Target, UPF0102 protein SAMN03159496_01167 from Hyphomicrobiales: MTASGSMPEGRQQKRRRAERRGHLSEYWAALYLLMKGYRILALRYRTRLGEVDIVARKKALVVFVEVKARAREGDAIDAVGFGTQRRIKAASEIWISRRRDAHLLSFRYDIIAMLPRRLPRHFPDAF

Starting binder, a 93-residue minibinder: MSAESREWLENVRRQFREQVRSPADRERIERYYRALVRAADSGDGVEEVRRLAREVRRIRDPHMRRLLRFLFLAVAKVTSSEDIQDAMLDVLA

Folding the sequences together gives this model.
Amino acid sequence: MTASGSMPEGRQQKRRRAERRGHLSEYWAALYLLMKGYRILALRYRTRLGEVDIVARKKALVVFVEVKARAREGDAIDAVGFGTQRRIKAASEIWISRRRDAHLLSFRYDIIAMLPRRLPRHFPDAF
Amino acid sequence: MSAESREWLENVRRQFREQVRSPADRERIERYYRALVRAADSGDGVEEVRRLAREVRRIRDPHMRRLLRFLFLAVAKVTSSEDIQDAMLDVLA
């Protein structure tokens, strides 16, 4: 079902604006990875078993990234709970299973913590 | 925009140019960059920015389309006018 078409035009535009701004952390994290030399393979990769915020690649390394908005460094790491890690790993296994060249690739699970008015913090191999 | 923001955007421009090979594709990146920076600096040109966002969504080459979407996002980050910023984010529609 689409967002309700019963909303007035101005309210639909406000809601779309709010939704876009709600996703900016993931887009900003992806841009940050691009500047570090990664190619972005997927944003918000969804499966029945879970979701990965960003799938990125640098040479033979593929990284599955969880983005933490408005986190302190310690809080970002502590806040990624076991259930979230399990869903990320389940989705990543599906992504890997669909690649013919998976045996030539290495895989890593990272966190990017988005900080207010500062550069993001990137935690490689975070889980 | 600040000198620091301008310098950062120039790095973005250079990195994105390195990810395409043809002179035509590099010129396309330059055209979008100049138009977006002009809009960010002036705070004007909402409709032109929305038109450019629609053009990007229609680009068939997924690599060029993705790069240009990220270019819009990079400039939007340093754009103070909410109307201009919102127009740039239309690239994600």

The binder faced a target helix running from about Arg17 to Met35, with the strand at Ile40 to Leu43 and a loop near Arg118 close by. This surface mixes arginines (17, 20, 21) with nonpolar and aromatic side chains (Leu24, Tyr27, Trp28, Leu31, Leu34, Met35). In the starting design, helix 1 of the binder lay along the nonpolar end through Trp8, Val12, Gln15 and Phe16. Helix 4 covered the middle through Phe70, Leu73, Ala74 and Lys77. Helix 5 met the arginines with Glu82, Gln85, Asp86 and Asp90.

Structures and verdicts alike were computed: each step was judged by how good its interface was predicted to be, not by a measured affinity, and whether any of these designs binds is unknown. Each step altered the best design so far, and its changes were kept only if the prediction improved.

**Step 1**

The changes were Trp8→Met, Lys77→Tyr and Gln85→Ser. Trp8 had lain against the target's Leu31, Lys77 against its Trp28, and Gln85 had hydrogen-bonded to its Arg21. Together they were expected to hurt, and the starting design was kept. The variant could not be placed reliably on the target, so no new contacts can be read, and the three effects cannot be separated.

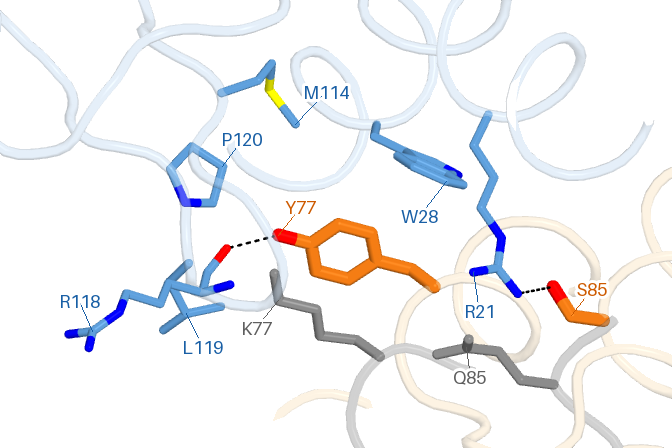
Close-up of Lys77→Tyr and Gln85→Ser near the target's Arg21, Trp28 and Met114, with old side chains gray, new ones orange and target residues blue. Each close-up shows one of several predicted models, with close polar atoms joined by dashes; a bond that most other predictions lack is treated as absent in the text.

**Step 2**

Trp8→Met was tried again, now with Asn11→Arg and Ala74→Gly. Trp8 and Ala74 had both touched the target's Leu31, while Asn11 had only grazed its Met35. This set was expected to help greatly, and all three changes were carried forward. Met8 now reached the target's Trp28, Leu31, Tyr32, Met35 and Leu119, and Arg11 lay along Met35. Gly74 made little contact, and the salt bridge from Asp86 to the target's Arg20 was lost. A nonpolar methionine suits such nonpolar surroundings, which may be part of the gain, though no single change can be credited.

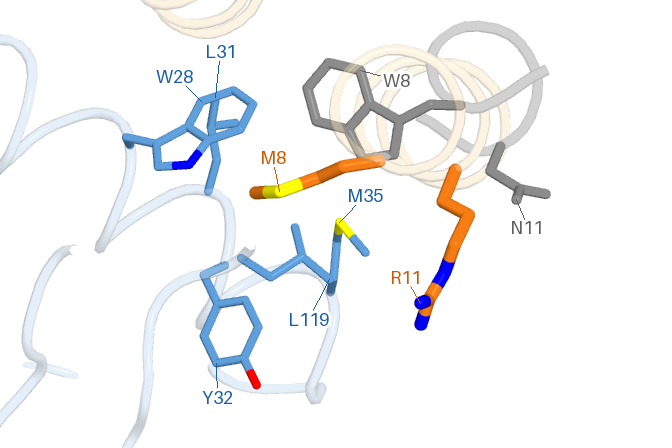
Close-up of Trp8→Met and Asn11→Arg beside the target's Trp28, Leu31, Tyr32, Met35 and Leu119.

**Step 3**

Arg11→Pro was made alone, at the helix 1 position resting on the target's Met35. The change was expected to hurt, so Arg11 stayed. Pro11 still touched Met35, but the whole pose shifted, and Met8 lost the target's Trp28 and Leu31. Proline fits poorly within a helix, which probably contributed.

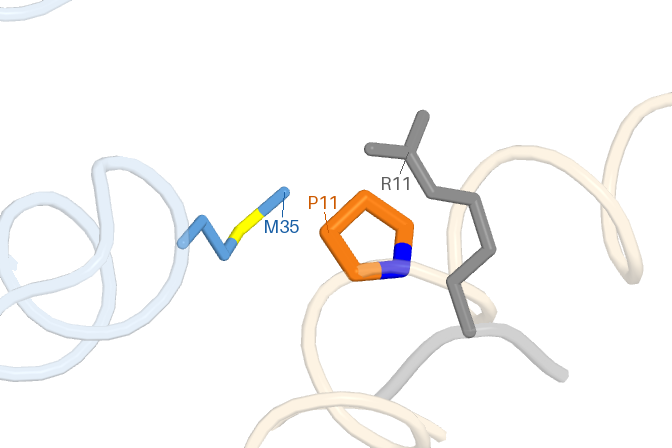
Close-up of Arg11→Pro near the target's Met35, with the old binder laid onto the new pose.

**Step 4**

Two helix 1 changes came together: Ser5→Asn and Gln15→Arg. Ser5 had scarcely met the target's Trp28, and Gln15 had rested on its Met35. The pair was expected to help, and both changes joined the best design so far. Asn5 now lay against Trp28. Arg15 kept Met35 and hydrogen-bonded to the backbone of the target's Leu34, while Arg11 gained a similar bond to the backbone of Met35. Longer polar side chains probably reached further, but the two contributions remain unseparated.

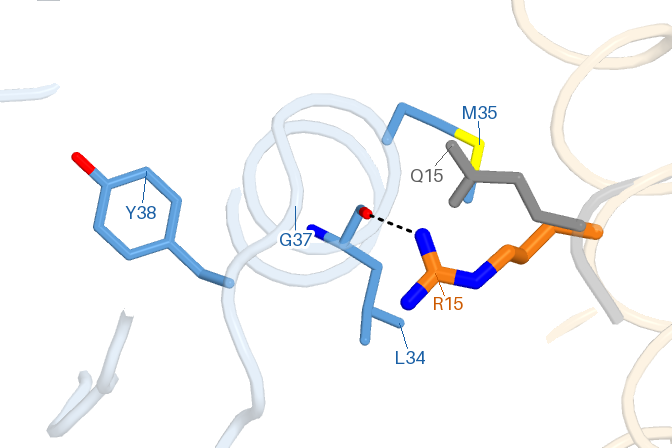
Close-up of Gln15→Arg near the target's Leu34, Met35, Gly37 and Tyr38.

**Step 5**

Leu89→Ala shortened a helix 5 side chain that had packed against the target's Arg20, Arg21 and Leu24. It was expected to hurt badly, and Leu89 was retained. Ala89 touched only Arg20, and several helix 1 contacts with Met35 disappeared as well. The smaller side chain probably left part of the surface uncovered.

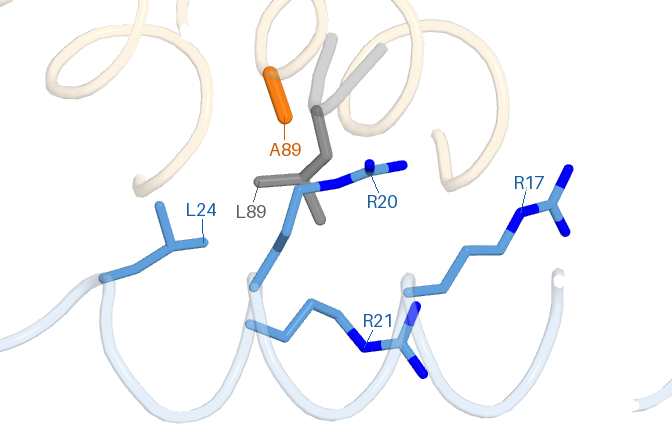
Close-up of Leu89→Ala near the target's Arg17, Arg20, Arg21 and Leu24.

**Step 6**

Phe70→Glu, Leu73→His and Glu82→Asp were combined. Phe70 had packed on the target's Tyr27 and Leu31, Leu73 on its Leu24 and Tyr27, and Glu82 had formed a salt bridge with its Arg21. A large loss was predicted, and none of the three was kept. No dependable placement resulted. Putting a charge and a polar ring among nonpolar neighbors is a likely problem, but the share of each change is unknown.

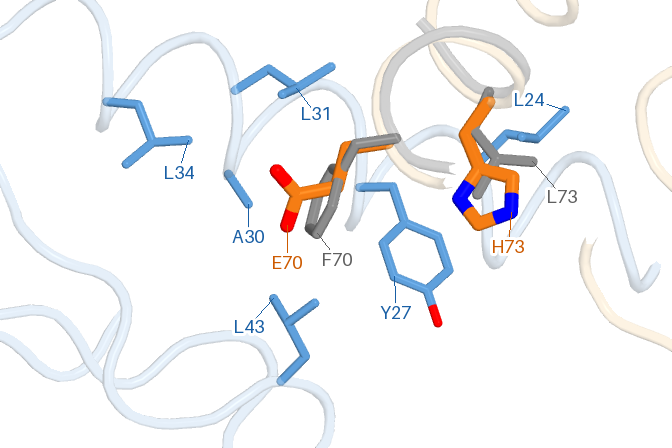
Close-up of Phe70→Glu and Leu73→His near the target's Leu24, Tyr27, Ala30, Leu31, Leu34 and Leu43.

**Step 7**

Three helix 5 residues changed at once: Glu82→Met, Gln85→Tyr and Leu89→Val. Glu82 had paired with the target's Arg21, Gln85 had hydrogen-bonded to Arg21 and touched Leu24, and Leu89 had covered Arg20, Arg21 and Leu24. The set was expected to hurt badly and was dropped. Its position on the target was again too uncertain to interpret. Glu82→Met removed a negative charge facing an arginine, a plausible but unisolated cause.

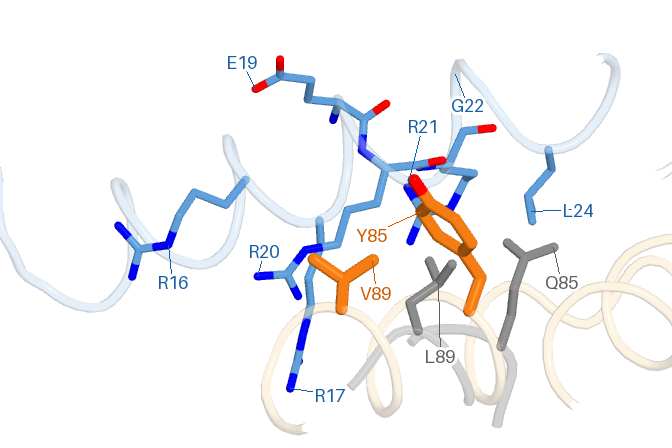
Close-up of Gln85→Tyr and Leu89→Val near the target's Arg20, Arg21 and Leu24, with the variant laid onto the earlier design's pose.

**Step 8**

Leu73→Ile exchanged one nonpolar side chain for another of equal size, at the helix 4 position touching the target's Leu24 and Tyr27. Even so, it was expected to hurt badly, and Leu73 remained. Ile73 kept Tyr27 but lost Leu24, and Met8 let go of the target's Leu31 and Tyr32. The different branching may have mattered, though the contacts only partly explain so large a drop.

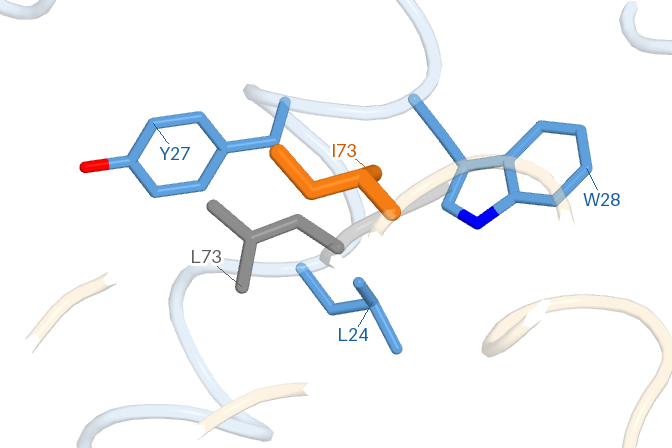
Close-up of Leu73→Ile near the target's Leu24, Tyr27 and Trp28.

**Step 9**

Gly74→Asn was paired with Glu82→Asp. Gly74 had made only slight contact with the target's Trp28 and Leu31, and Glu82 had held its salt bridge with Arg21. The prediction fell sharply, and both changes were discarded. The model gave no trustworthy placement. Asparagine's extra bulk may have crowded a tight spot, but aspartate's shorter reach could equally have contributed.

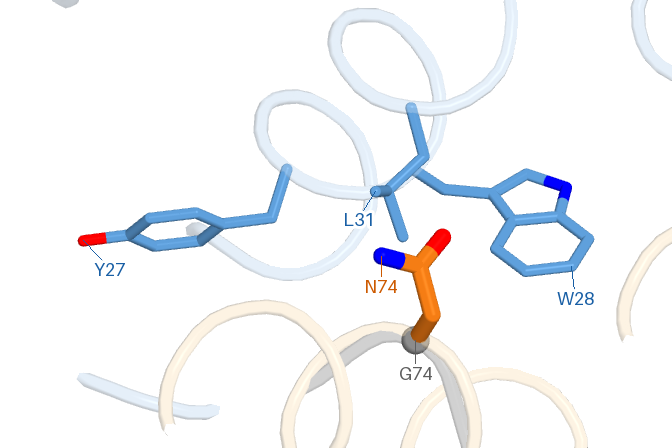
Close-up of Gly74→Asn near the target's Tyr27, Trp28 and Leu31, with the variant laid onto the earlier design's pose.

**Step 10**

Arg50→Val, Leu73→Gln and Leu92→Arg were made together. Arg50 had sat near the target's Arg17, like charge facing like; Leu73 had touched Leu24 and Tyr27, and Leu92 had packed on Arg20. The combination was expected to hurt, and the best design so far stood. Val50 made no lasting contact, Gln73 kept only Tyr27, and Arg92 came close to the target's Arg44. That new pairing of like charges may have counted against it, alongside the lost Leu24 contact.

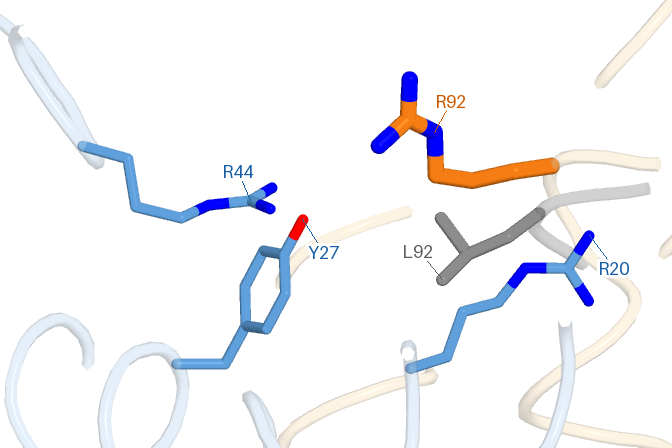
Close-up of Leu92→Arg near the target's Arg20, Tyr27 and Arg44.

**Step 11**

Gln85→Tyr, part of step 7, was now tested alone. Gln85 had hydrogen-bonded to the target's Arg21 and lain against Arg21 and Leu24. The change was expected to hurt badly by itself, so Gln85 stayed. The variant had no reliable placement; the larger ring may simply not have fitted there.

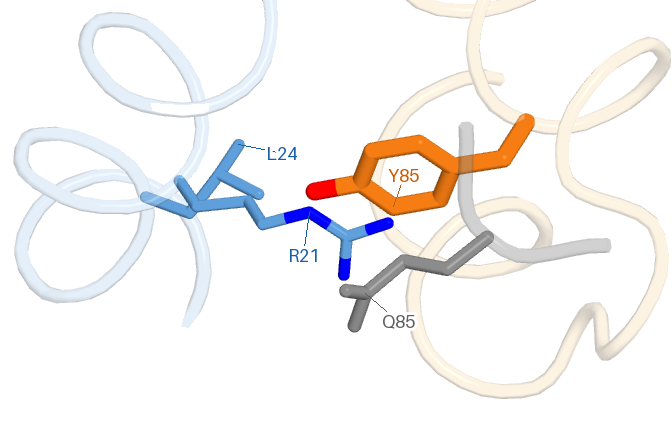
Close-up of Gln85→Tyr near the target's Arg21 and Leu24.

**Step 12**

Asn5→Ser restored the starting residue at position 5, and Lys77→Leu came with it. Asn5 had lain on the target's Trp28, and Lys77 had touched Leu24, Ser25 and Trp28. A severe loss was predicted, and neither change was adopted. With no dependable pose, the contacts do not show which was responsible.

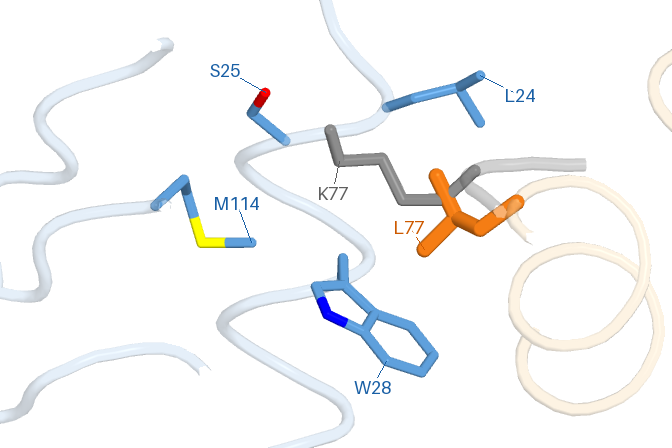
Close-up of Lys77→Leu near the target's Leu24, Ser25, Trp28 and Met114.

**Step 13**

Glu4→Arg and Phe16→Trp both fell in helix 1. Glu4 had formed a salt bridge with the target's Arg118 and a hydrogen bond to the backbone of Leu119; Phe16 had barely met Leu31. The pair was expected to hurt badly and was rejected. Arg4 only skimmed the target's Arg117, Trp16 found no stable partner, and the backbone hydrogen bonds from Arg11 and Arg15 vanished. Reversing the charge beside arginines is the likelier fault, though it was not isolated.

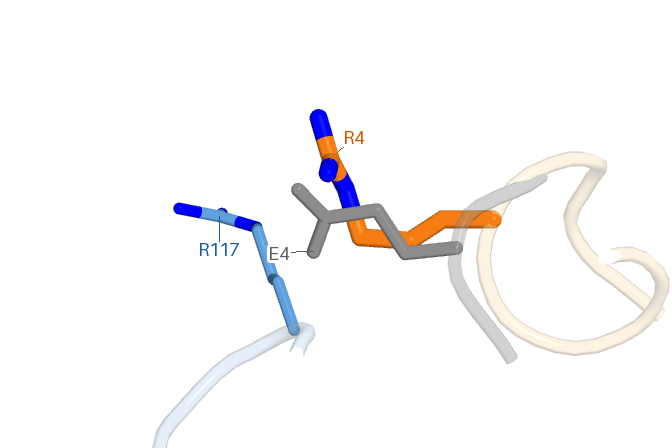
Close-up of Glu4→Arg near the target's Arg117, with the old binder laid onto the new pose.

**Step 14**

Lys77→Tyr, first seen in step 1, returned alone. Lys77 had lain against the target's Leu24, Ser25 and Trp28. This time the change was expected to help, and Tyr77 entered the best design so far. It kept all three neighbors and added Met114, while Leu73 lost Leu24 and Gln85 lost its hydrogen bond to Arg21. An aromatic ring probably suits this largely nonpolar patch better than a charged chain.

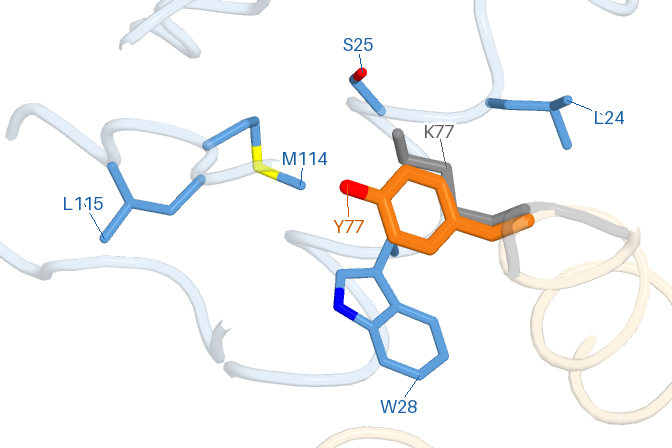
Close-up of Lys77→Tyr near the target's Leu24, Ser25, Trp28, Met114 and Leu115.

**Step 15**

Met8→Trp, Arg50→Trp and Asp90→Thr were tried together. Met8 had touched the target's Trp28, Leu31, Tyr32 and Leu119, Arg50 had sat near Arg17, and Asp90 had held a salt bridge with Arg20. The set was expected to hurt, and all three original residues remained. Trp8 kept its neighbors and added Met35, but Trp50 and Thr90 found no lasting contact. Loss of the negative charge at position 90 is a reasonable suspect, not a proven one.

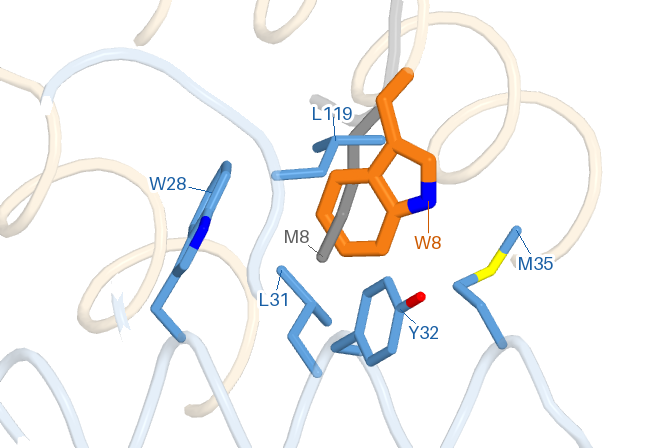
Close-up of Met8→Trp near the target's Trp28, Leu31, Tyr32, Met35 and Leu119.

**Step 16**

Helix 1 took three changes: Glu4→Val, Arg15→Glu and Phe16→Ser. Glu4 had hydrogen-bonded to the backbone of the target's Leu119, Arg15 to that of Leu34 while touching Met35, and Phe16 had only grazed Leu31. The outcome was expected to be much worse, and nothing was kept. The binder could not be confidently positioned. Valine cannot replace glutamate's side-chain hydrogen bond, but the loss cannot be divided among the three.

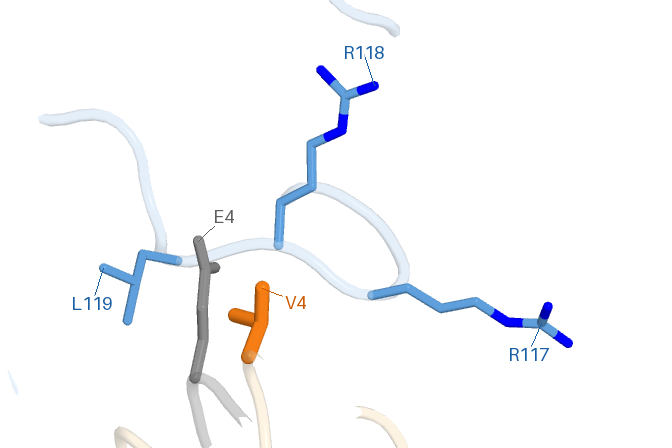
Close-up of Glu4→Val near the target's Arg117, Arg118 and Leu119.

**Step 17**

Gln85→Met was a single change at the helix 5 position packed on the target's Arg21 and Leu24. It was expected to hurt badly, and Gln85 was kept. Met85 barely reached Arg21 and lost Leu24, and Ser2 lost its hydrogen bond to the backbone of the target's Arg117. Glu82 did gain a salt bridge with Arg17. Methionine is of similar length, so the contacts record the loss without fully explaining it.

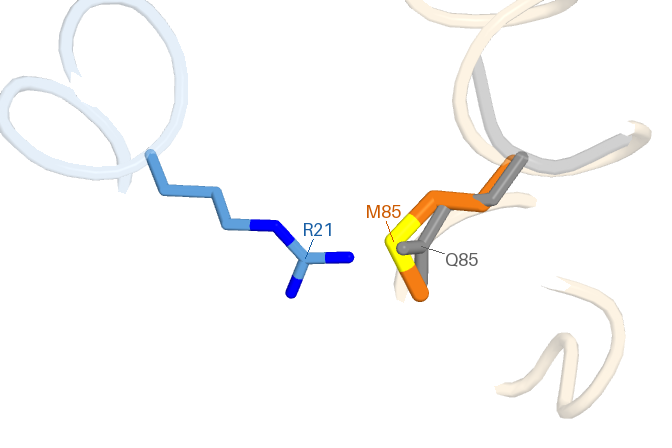
Close-up of Gln85→Met near the target's Arg21, with the old binder laid onto the new pose.

**Step 18**

Ala93→Gly altered the binder's last residue, which had just brushed the target's Arg20. It was expected to help, and Gly93 was carried forward. Gly93 itself touched nothing steadily. Elsewhere, Arg69 gained a hydrogen bond to the target's Tyr27 and Arg15 one to the backbone of Met35, while Leu9 lost Trp28 and Val12 lost Met35. How the end residue would bring this about is unclear.

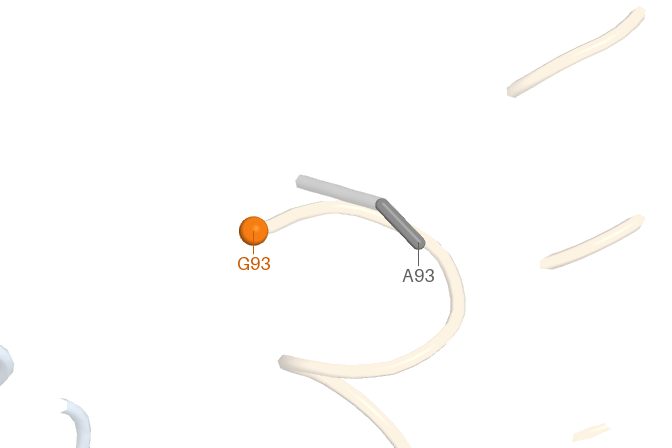
Close-up of Ala93→Gly, with the old binder laid onto the new pose and no target residue close enough to be drawn.

**Step 19**

Met64→Ala trimmed a helix 4 side chain that had no steady contact with the target. It was expected to make practically no difference, and Met64 was left in place. Ala64 also touched nothing; Leu9 regained Trp28 while Arg15 lost Met35. A side chain away from the interface would be expected to matter little.

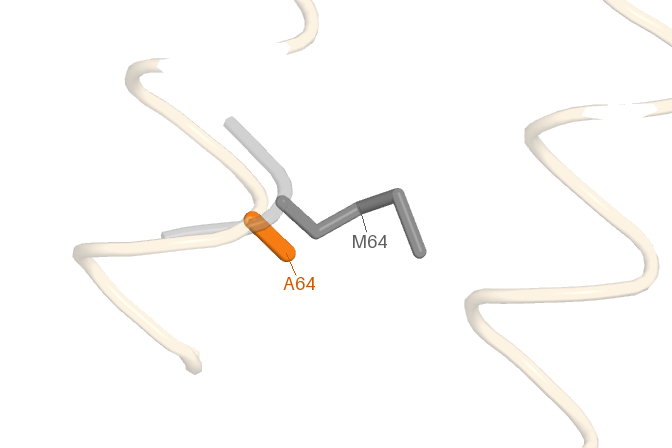
Close-up of Met64→Ala, with no target residue close enough to be drawn.

**Final design and lessons**

The best design overall was the one from step 18, predicted to be far better than the start. It carried Ser5→Asn, Trp8→Met, Asn11→Arg, Gln15→Arg, Ala74→Gly, Lys77→Tyr and Ala93→Gly.

Final binder: MSAENREMLERVRRRFREQVRSPADRERIERYYRALVRAADSGDGVEEVRRLAREVRRIRDPHMRRLLRFLFLGVAYVTSSEDIQDAMLDVLG

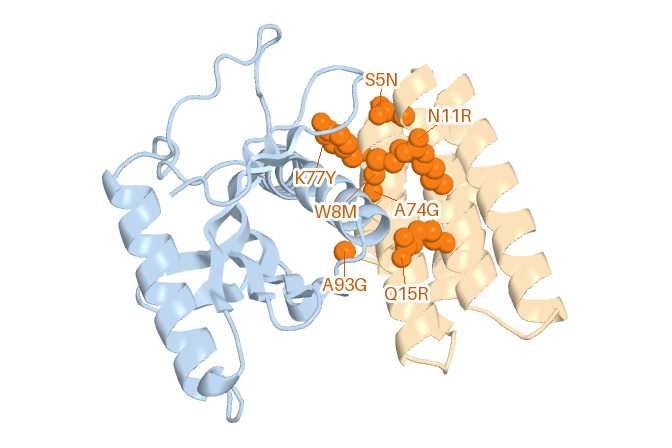
The whole final complex, with the target pale blue, the binder pale orange and the side chains that differ from the start shown as orange spheres.

The predictions favor a binder that matches this target's two kinds of surface. Toward Leu24, Tyr27, Trp28 and Leu31, they favor nonpolar or aromatic side chains of particular shape. Leucine at 73 was preferred to isoleucine in a direct test, and tyrosine at 77 to lysine. Phe70 and Met8 also sit here, but were changed only in combinations; tryptophan at 8 kept good contacts in a losing set, so methionine's advantage is unsettled.

Toward Arg17, Arg20 and Arg21, the predictions favor acids at 82, 86 and 90, with Leu89 packed between the arginines. Cutting Leu89 to alanine was clearly costly. Losing the acid at 82 or 90 was seen only in mixed sets, and 86 was never changed. Gln85 appears demanding: tyrosine and methionine each failed alone.

Along helix 1, Glu4 suits the loop at Arg118 and Leu119, while Arg11 and Arg15 suit Met35 and the nearby backbone. Of these, only Arg11 was tested alone, against proline.

What to avoid, on this evidence, is proline at 11, a shortened side chain at 89 and any casual replacement of Gln85 or Leu73. Added positive charge near the target's arginines is also a doubtful choice, though it was tried only alongside other changes. Position 64 appears free to vary, and the benefit of glycine at 93 remains unexplained.